# Mutating a helical minibinder against an ArsR-type domain

The binder in this study covered a mostly helical surface of an HTH arsR-type domain-containing protein from Bacillota. Hydrophobic side chains lay in the middle of that surface, bordered by acidic and polar groups, with strands at one end and the target's C-terminal region at the other.

Target sequence: MEENQFPYEVYNKEKVACALQHLPTPDQIESLSNFYKIMGDPTRLMLLMALEAGELCASDLANVTNMSRSAVSHQLKTLKQACLVRSRRDGKTIFYELDDEHIYSVLKVAFEHIQEDHHHINEEKID

Starting binder, 64 residues: MSREERRARIRRTIATLKRLEAVVREFLARMEASGKADPEMIEQFRGMLENAEALRREREAELQ

In silico complex, binder last:
Amino acid sequence: MEENQFPYEVYNKEKVACALQHLPTPDQIESLSNFYKIMGDPTRLMLLMALEAGELCASDLANVTNMSRSAVSHQLKTLKQACLVRSRRDGKTIFYELDDEHIYSVLKVAFEHIQEDHHHINEEKID
Amino acid sequence: MSREERRARIRRTIATLKRLEAVVREFLARMEASGKADPEMIEQFRGMLENAEALRREREAELQ
């Protein structure tokens, strides 16, 4: 039996062993993948980005996103069920906000990343 | 709800809308400069900016 059970030559055994110990479980990877799939919808992303600025009620969300009230309500239910947003009552009005600081942090980092100049086509044309 | 509570809620909404306008303006500037952004997405954000500005002005008028 070989010491190495990998299909390719192991360049750094200690780093590979460390990486294997830190790999998420299949269930964790599936959960994380689903999290990004729910966030990756353009309509849901528009609502999440609006809520990054702070809490808004459903009517204000509909007005700022130019969505129908029913469409916003449907998306908010999906986002609540996925734990991406939460709600609170303030009198007769329900306000929505990002569920916690982790959701805010993910959106903030992603927004910062896309604000960087990633257009390198001219720099990549080296013959 | 008391008058002061209603005014405080309106002020919080105004603050949120101002932040949203700033975020959307910055995002639009980068999308337009990139040249790769989906035109439909750019139009959606332009609409969002205009709607946020209009809603903010309406809320500010409610405080007068």

All structures and outcomes here came from prediction, and no affinity was measured.

In the starting model, the binder's first helix ran from target D90 and F95, across A53, to F111 and Q115. Its second helix lay against target M46, V64 and D60. Each mutant was compared with the reference, meaning the best design up to that point, initially the starting binder. Mutations always refer to binder residues.

## 1. L17A and M48R

This pair was computed to be strongly unfavorable, and the mutant could not be placed reliably on the target. Binder L17, in helix 1, had only grazed target L56 and V64, while M48, in helix 2, had rested against M46 and V64. Shrinking one hydrophobic residue and charging another may have weakened that nonpolar patch, although their effects could not be separated.

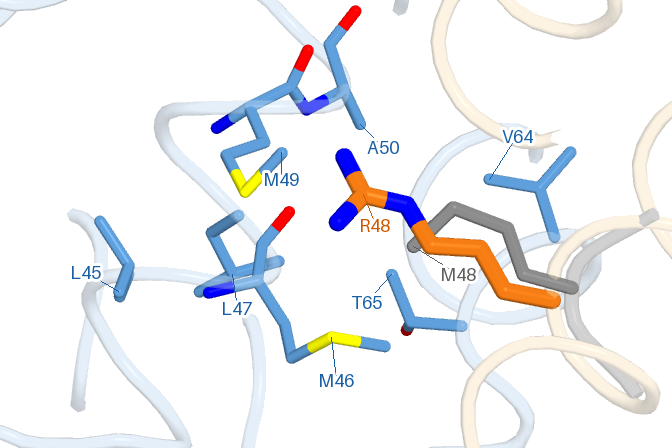
M48R laid onto the reference pose near target M46, A50 and V64, with the old side chain gray, the new one orange and target residues blue. These views use one predicted model apiece and draw its polar contacts as dashes; the description keeps to bonds found in a majority of the models.

## 2. R19Q and M48Q

These mutations also came out as strongly unfavorable in the computation, leaving no trustworthy binding arrangement. In helix 1, binder R19 had lain against target A53 and hydrogen-bonded to its backbone, which a shorter glutamine might not reach. M48Q again put a polar group beside target M46 and V64. Either could have been responsible.

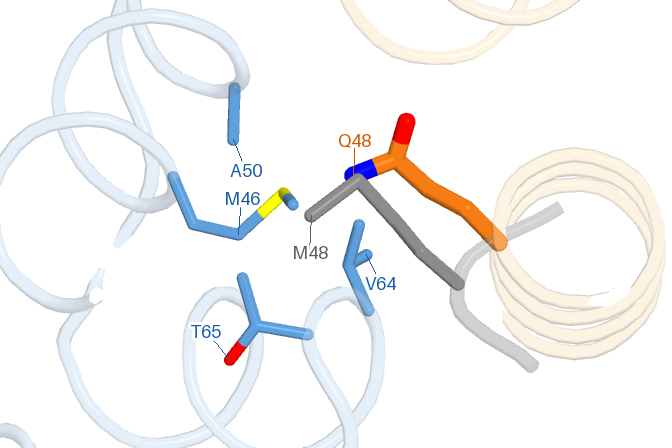
M48Q beside target M46, A50, V64 and T65.

## 3. L20M and N51D

The prediction for L20M with N51D was strongly unfavorable, and the binder's position became uncertain. Binder L20 had nestled among target A50, A53 and V64, while N51 had touched V64 and hydrogen-bonded to the backbone of N63. Methionine changes the shape of a hydrophobic contact, and aspartate lacks asparagine's hydrogen-bond donor, so both were plausible causes.

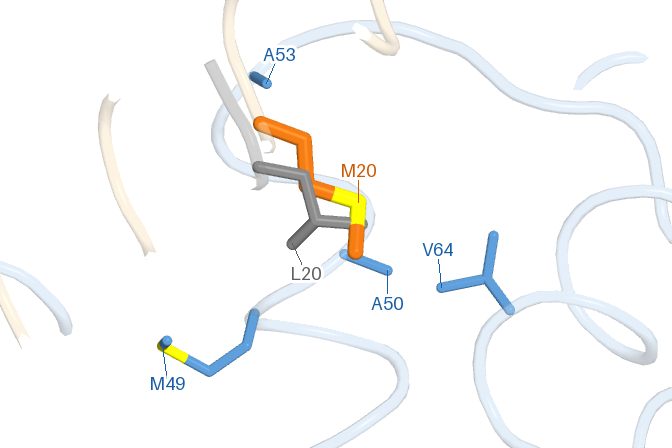
L20M among target M49, A50, A53 and V64.

## 4. F27Y

F27Y was computed to be favorable and became the reference. Late in helix 1, the phenylalanine had sat against target M49 and F111. Tyrosine kept F111, contacted E52 and K108, and hydrogen-bonded to E52. Salt bridges also appeared from binder R30 to target E112 and from binder K36 to target D117. The site seemed to suit a ring whose polar tip could reach the acidic edge of a hydrophobic patch.

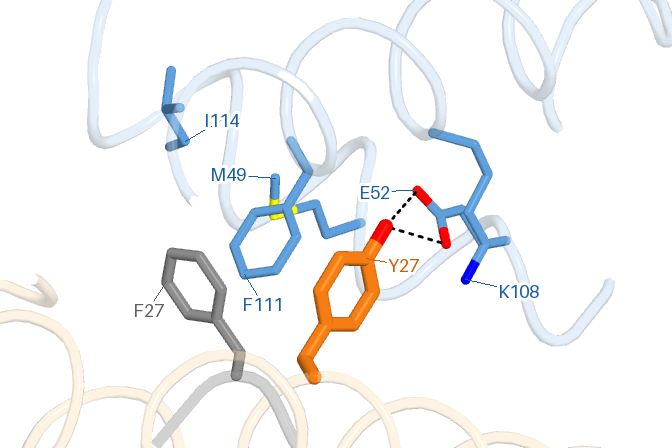
F27Y with target M49, E52, K108 and F111.

## 5. L20R and L55Q

Together, L20R and L55Q were computed to be highly unfavorable, and no dependable complex emerged. Arginine brought bulk and charge to the position facing target A50, A53 and V64, where a charge would probably be poorly solvated. However, glutamine also replaced the helix 2 leucine that had leaned on target D60, so the loss could not be assigned to position 20 alone.

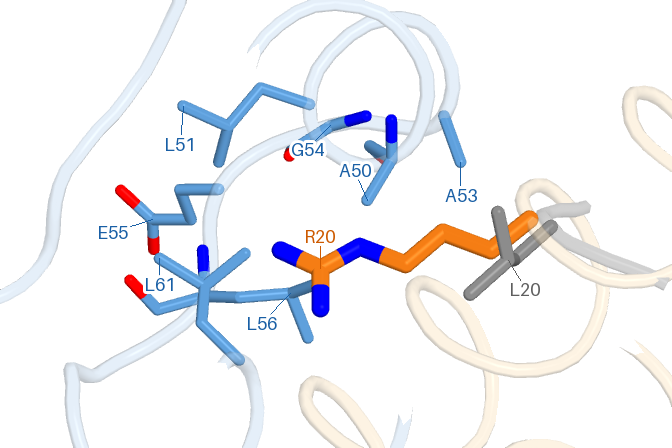
L20R laid onto the reference pose near target A50, A53, L56 and L61.

## 6. Y27F and R30K

Restoring phenylalanine alongside R30K gave an unfavorable prediction. The ring contacted target M49, F111, I114 and Q115 but lost the hydrogen bond to E52. One turn along, K30 hydrogen-bonded to target Q115 in place of arginine's salt bridge with E112. The binder's M31 contact with F111 and K36 bridge to D117 also vanished. This fitted the earlier preference for tyrosine, though R30K may have contributed.

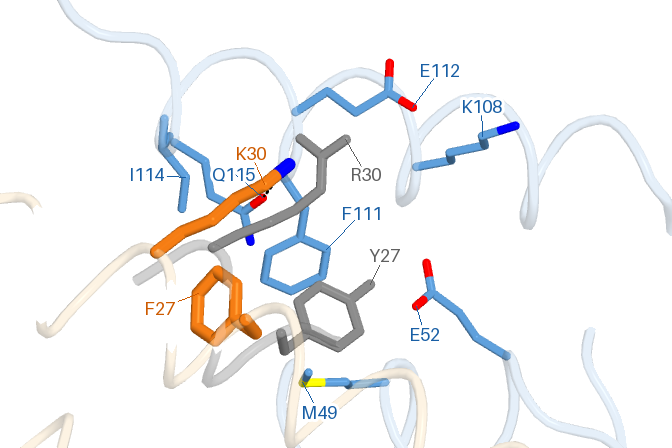
Y27F and R30K near target E52, F111, E112 and Q115.

## 7. E4A and V23I

E4A with V23I was computed to be favorable, and both mutations joined Y27 in the reference. Position 4, near the start of helix 1, had no persistent target contact before or after. Binder V23 had only brushed target E52, whereas isoleucine, one carbon larger, settled against E52 and A53. Better filling of that space was the likelier explanation, although alanine's preference for helices could also have helped.

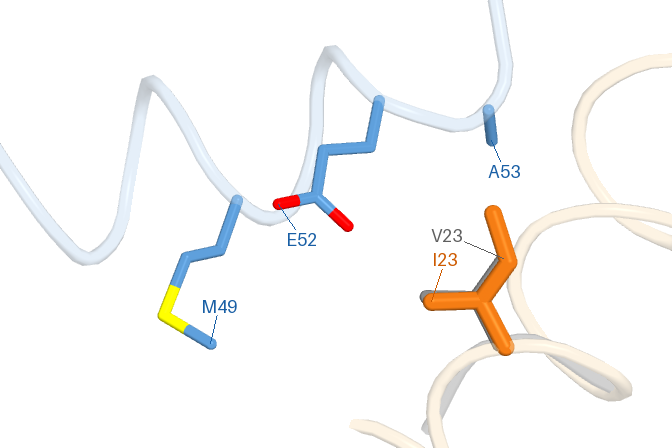
V23I beside target M49, E52 and A53.

## 8. T13N

The computed effect of T13N was neutral, so the reference stood. This helix 1 threonine had made only glancing contact with target D60 and F95. Asparagine hydrogen-bonded to D60, and binder R9 gained contact with target D90. A new hydrogen bond need not be a net gain, perhaps because both partners must give up water to form it.

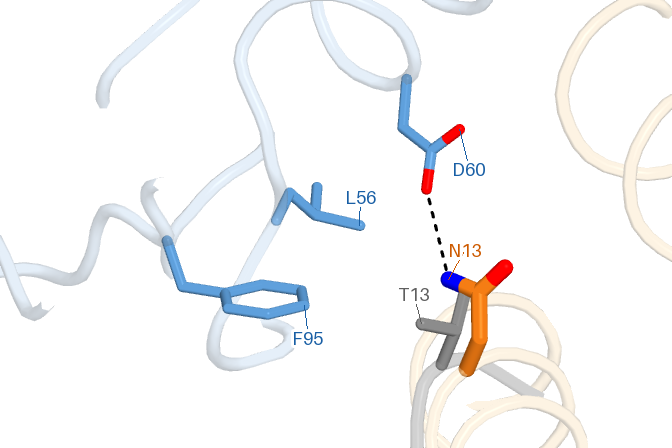
T13N near target L56, D60 and F95.

## 9. Y27W

Tryptophan at position 27 was computed to be unfavorable. It lay against target M49, K108 and F111 but lost tyrosine's hydrogen bond to E52, and binder S34 lost its bond to target Q115. Both phenylalanine and tryptophan had now done less well than tyrosine, suggesting that a well-placed hydroxyl mattered more than ring size.

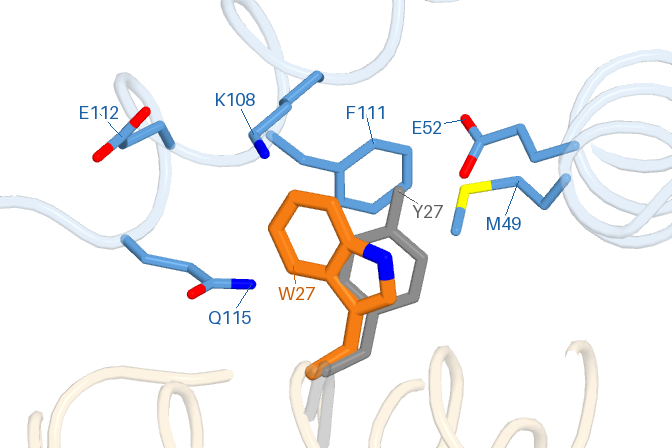
Y27W among target M49, E52, K108 and F111.

## 10. T16Q

The model rated T16Q unfavorable. In the middle of helix 1, threonine had fitted against target A53, G54 and L56, but glutamine retained only G54. A short, branched side chain apparently matched this loop better than a long, flexible one.

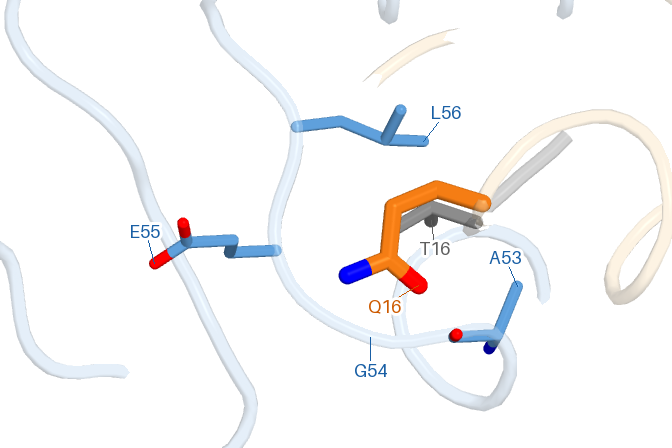
T16Q against target A53, G54, E55 and L56.

## 11. N51R and R59Y

These helix 2 mutations were computed to be favorable, and both were carried forward. Binder N51 had touched target V64 and hydrogen-bonded to the N63 backbone. Arginine bonded to the backbones of both and lay along N63, V64 and N66, probably helped by its reach and multiple donors. At position 59, a salt bridge with target D60 gave way to a tyrosine that both rested on D60 and hydrogen-bonded to it. Neither mutation was tested alone, so the credit belonged to the pair.

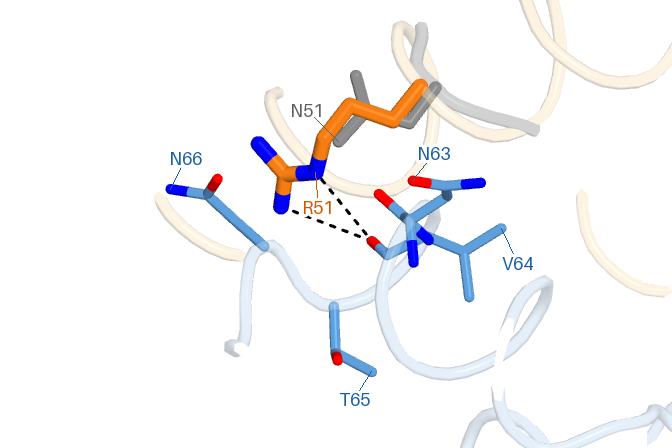
N51R beside target N63, V64, T65 and N66.

## 12. I23M

I23M left the prediction essentially unchanged and was not kept. Methionine retained contact with target E52 and exchanged A53 for M49, while binder M41 and F45 gained contact with target F111. Position 23 seemed able to accommodate more than one hydrophobic shape.

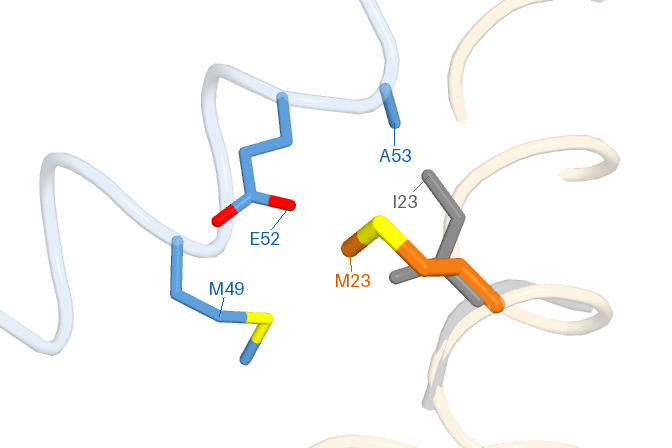
I23M near target M49, E52 and A53.

## 13. Q44V

Q44V was computed to be neither favorable nor unfavorable, and glutamine stayed. Valine at this helix 2 position turned a marginal contact with target M46 into a fuller one. The contacts did not explain why that brought no benefit.

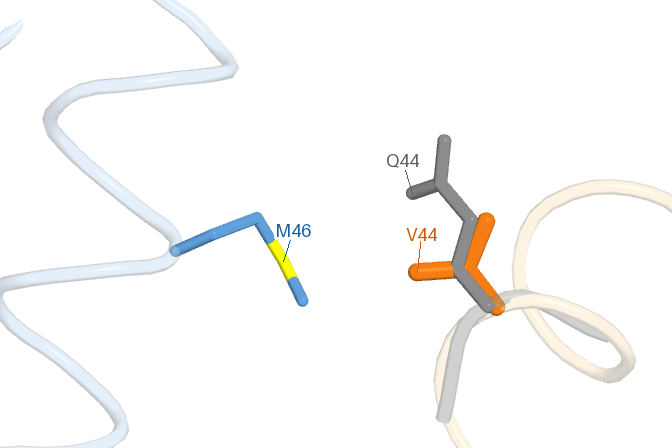
Q44V next to target M46.

## 14. R12W

R12W produced an unfavorable computed result. In helix 1, arginine had formed a salt bridge with target D90 while sitting near the like charge of R88. Tryptophan lay against E55 and F95 instead. The bulky ring may have fitted this polar edge poorly, and this mutant alone could not show whether the lost bridge mattered.

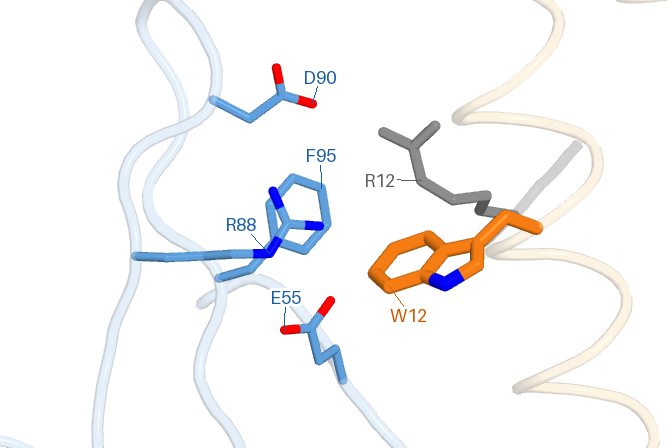
R12W among target E55, R88, D90 and F95.

## 15. R12E and I23L

This combination was computed to be neutral and was not adopted. Binder E12 gave up the bridge to target D90 and only skimmed R88, while L23 kept target E52 but lost A53. Tolerance of a charge reversal suggested that the bridge was dispensable, perhaps because repulsion from R88 had offset it. That made tryptophan's size or hydrophobicity the likelier problem in mutant 14.

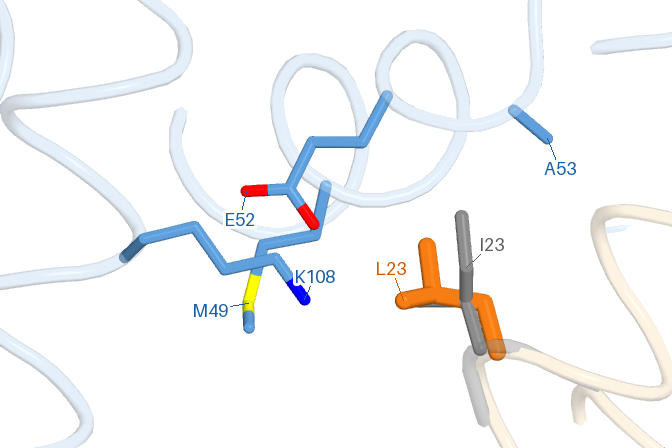
I23L near target M49, E52, A53 and K108.

## 16. R9Q and K36R

R9Q with K36R made no appreciable computed difference, and the reference was retained. Early in helix 1, Q9 kept contact with target F95 but lost arginine's hydrogen bond to T93. In the binder's loop, R36 preserved lysine's bond to the target E116 backbone and added one to the I114 backbone. Either both changes mattered little or their effects canceled.

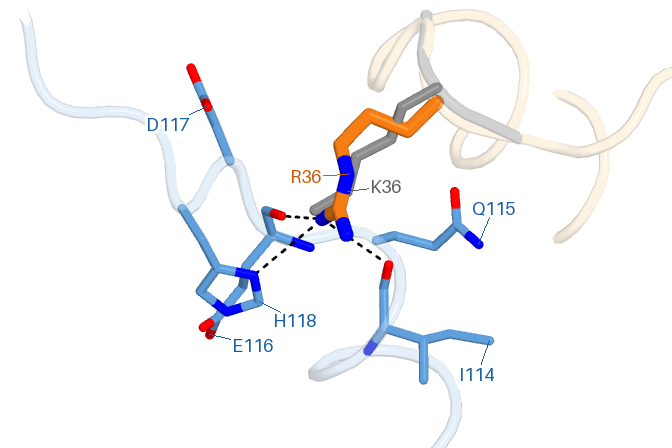
K36R near target I114, Q115, E116 and D117.

## 17. R19P and R51T

The computation found this pair strongly unfavorable. Binder P19 still touched target A53 but no longer bonded to its backbone. T51 stayed against N63 and V64, losing the backbone bonds and the contact with N66. Binder L20 also lost A53 and V64, although T16 gained a bond to the target E55 backbone. Proline may have distorted helix 1, compounding the losses at position 51.

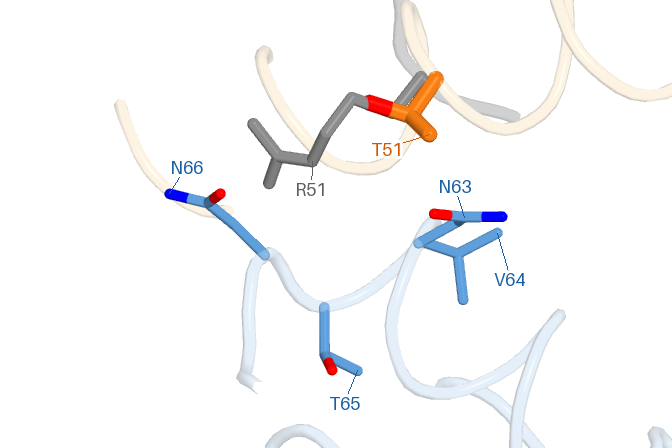
R51T beside target N63, V64, T65 and N66.

## 18. I23L

On its own, I23L was computed to be neutral, so isoleucine remained. Leucine again held target E52 while losing A53. This supported a flexible hydrophobic requirement at position 23 and made it unlikely that leucine had masked a cost of R12E in mutant 15.

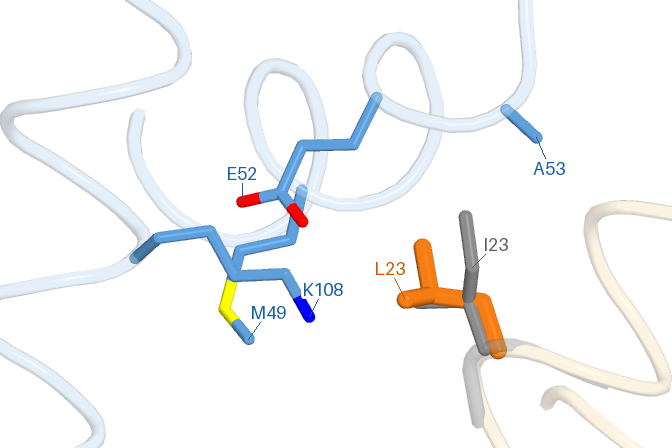
I23L with target M49, E52, A53 and K108.

## 19. K36R and R51T

K36R with R51T was computed to be unfavorable. This time binder R36 only grazed target E116 and D117, losing the backbone bond. T51 again lacked arginine's backbone bonds and its reach to N66, and added contacts from binder S34 to Q115 and M48 to V64 did not compensate. Because K36R had been tolerated in mutant 16, R51T was the likelier cause, though it was never isolated.

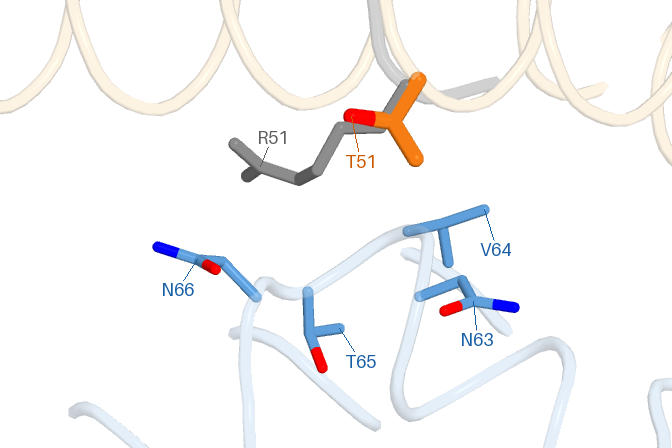
R51T near target N63, V64, T65 and N66.

## The best design

Mutant 11 was the best overall. It carried E4A, V23I, F27Y, N51R and R59Y, had a confidently modelled interface, and was computed to be far more favorable than the start.

Final binder: MSRAERRARIRRTIATLKRLEAIVREYLARMEASGKADPEMIEQFRGMLERAEALRREYEAELQ

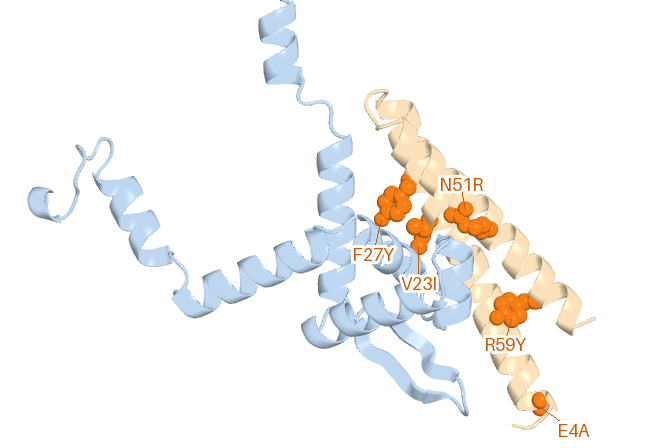
The final complex, with the target pale blue, the binder pale orange and side chains that differ from the start as orange spheres.

## What this target wants from a binder

The predictions favor a hydrophobic center, with binder L20 against target A50, A53 and V64, and F45 and M48 over target M46. Binder position 23 accepts isoleucine, leucine or methionine beside target E52, while position 16 prefers compact threonine to glutamine against A53, G54 and L56.

Around that center, they favor well-placed hydrogen-bond donors. The clearest case is binder Y27, which spans target M49 and F111 while bonding to E52. Binder R51, reaching the N63 and V64 backbones, and Y59, on D60, are favored as a pair. Binder R19, bonded to the A53 backbone, also appears worth keeping.

The predictions argue against tryptophan at binder positions 12 and 27. Less certainly, since these mutations came in pairs, they discourage polar or charged residues at 48, methionine or arginine at 20, proline at 19, and aspartate or threonine at 51. Extra contacts at positions 13 and 44 brought no computed gain, so a fuller-looking interface is not by itself a reason to expect tighter binding.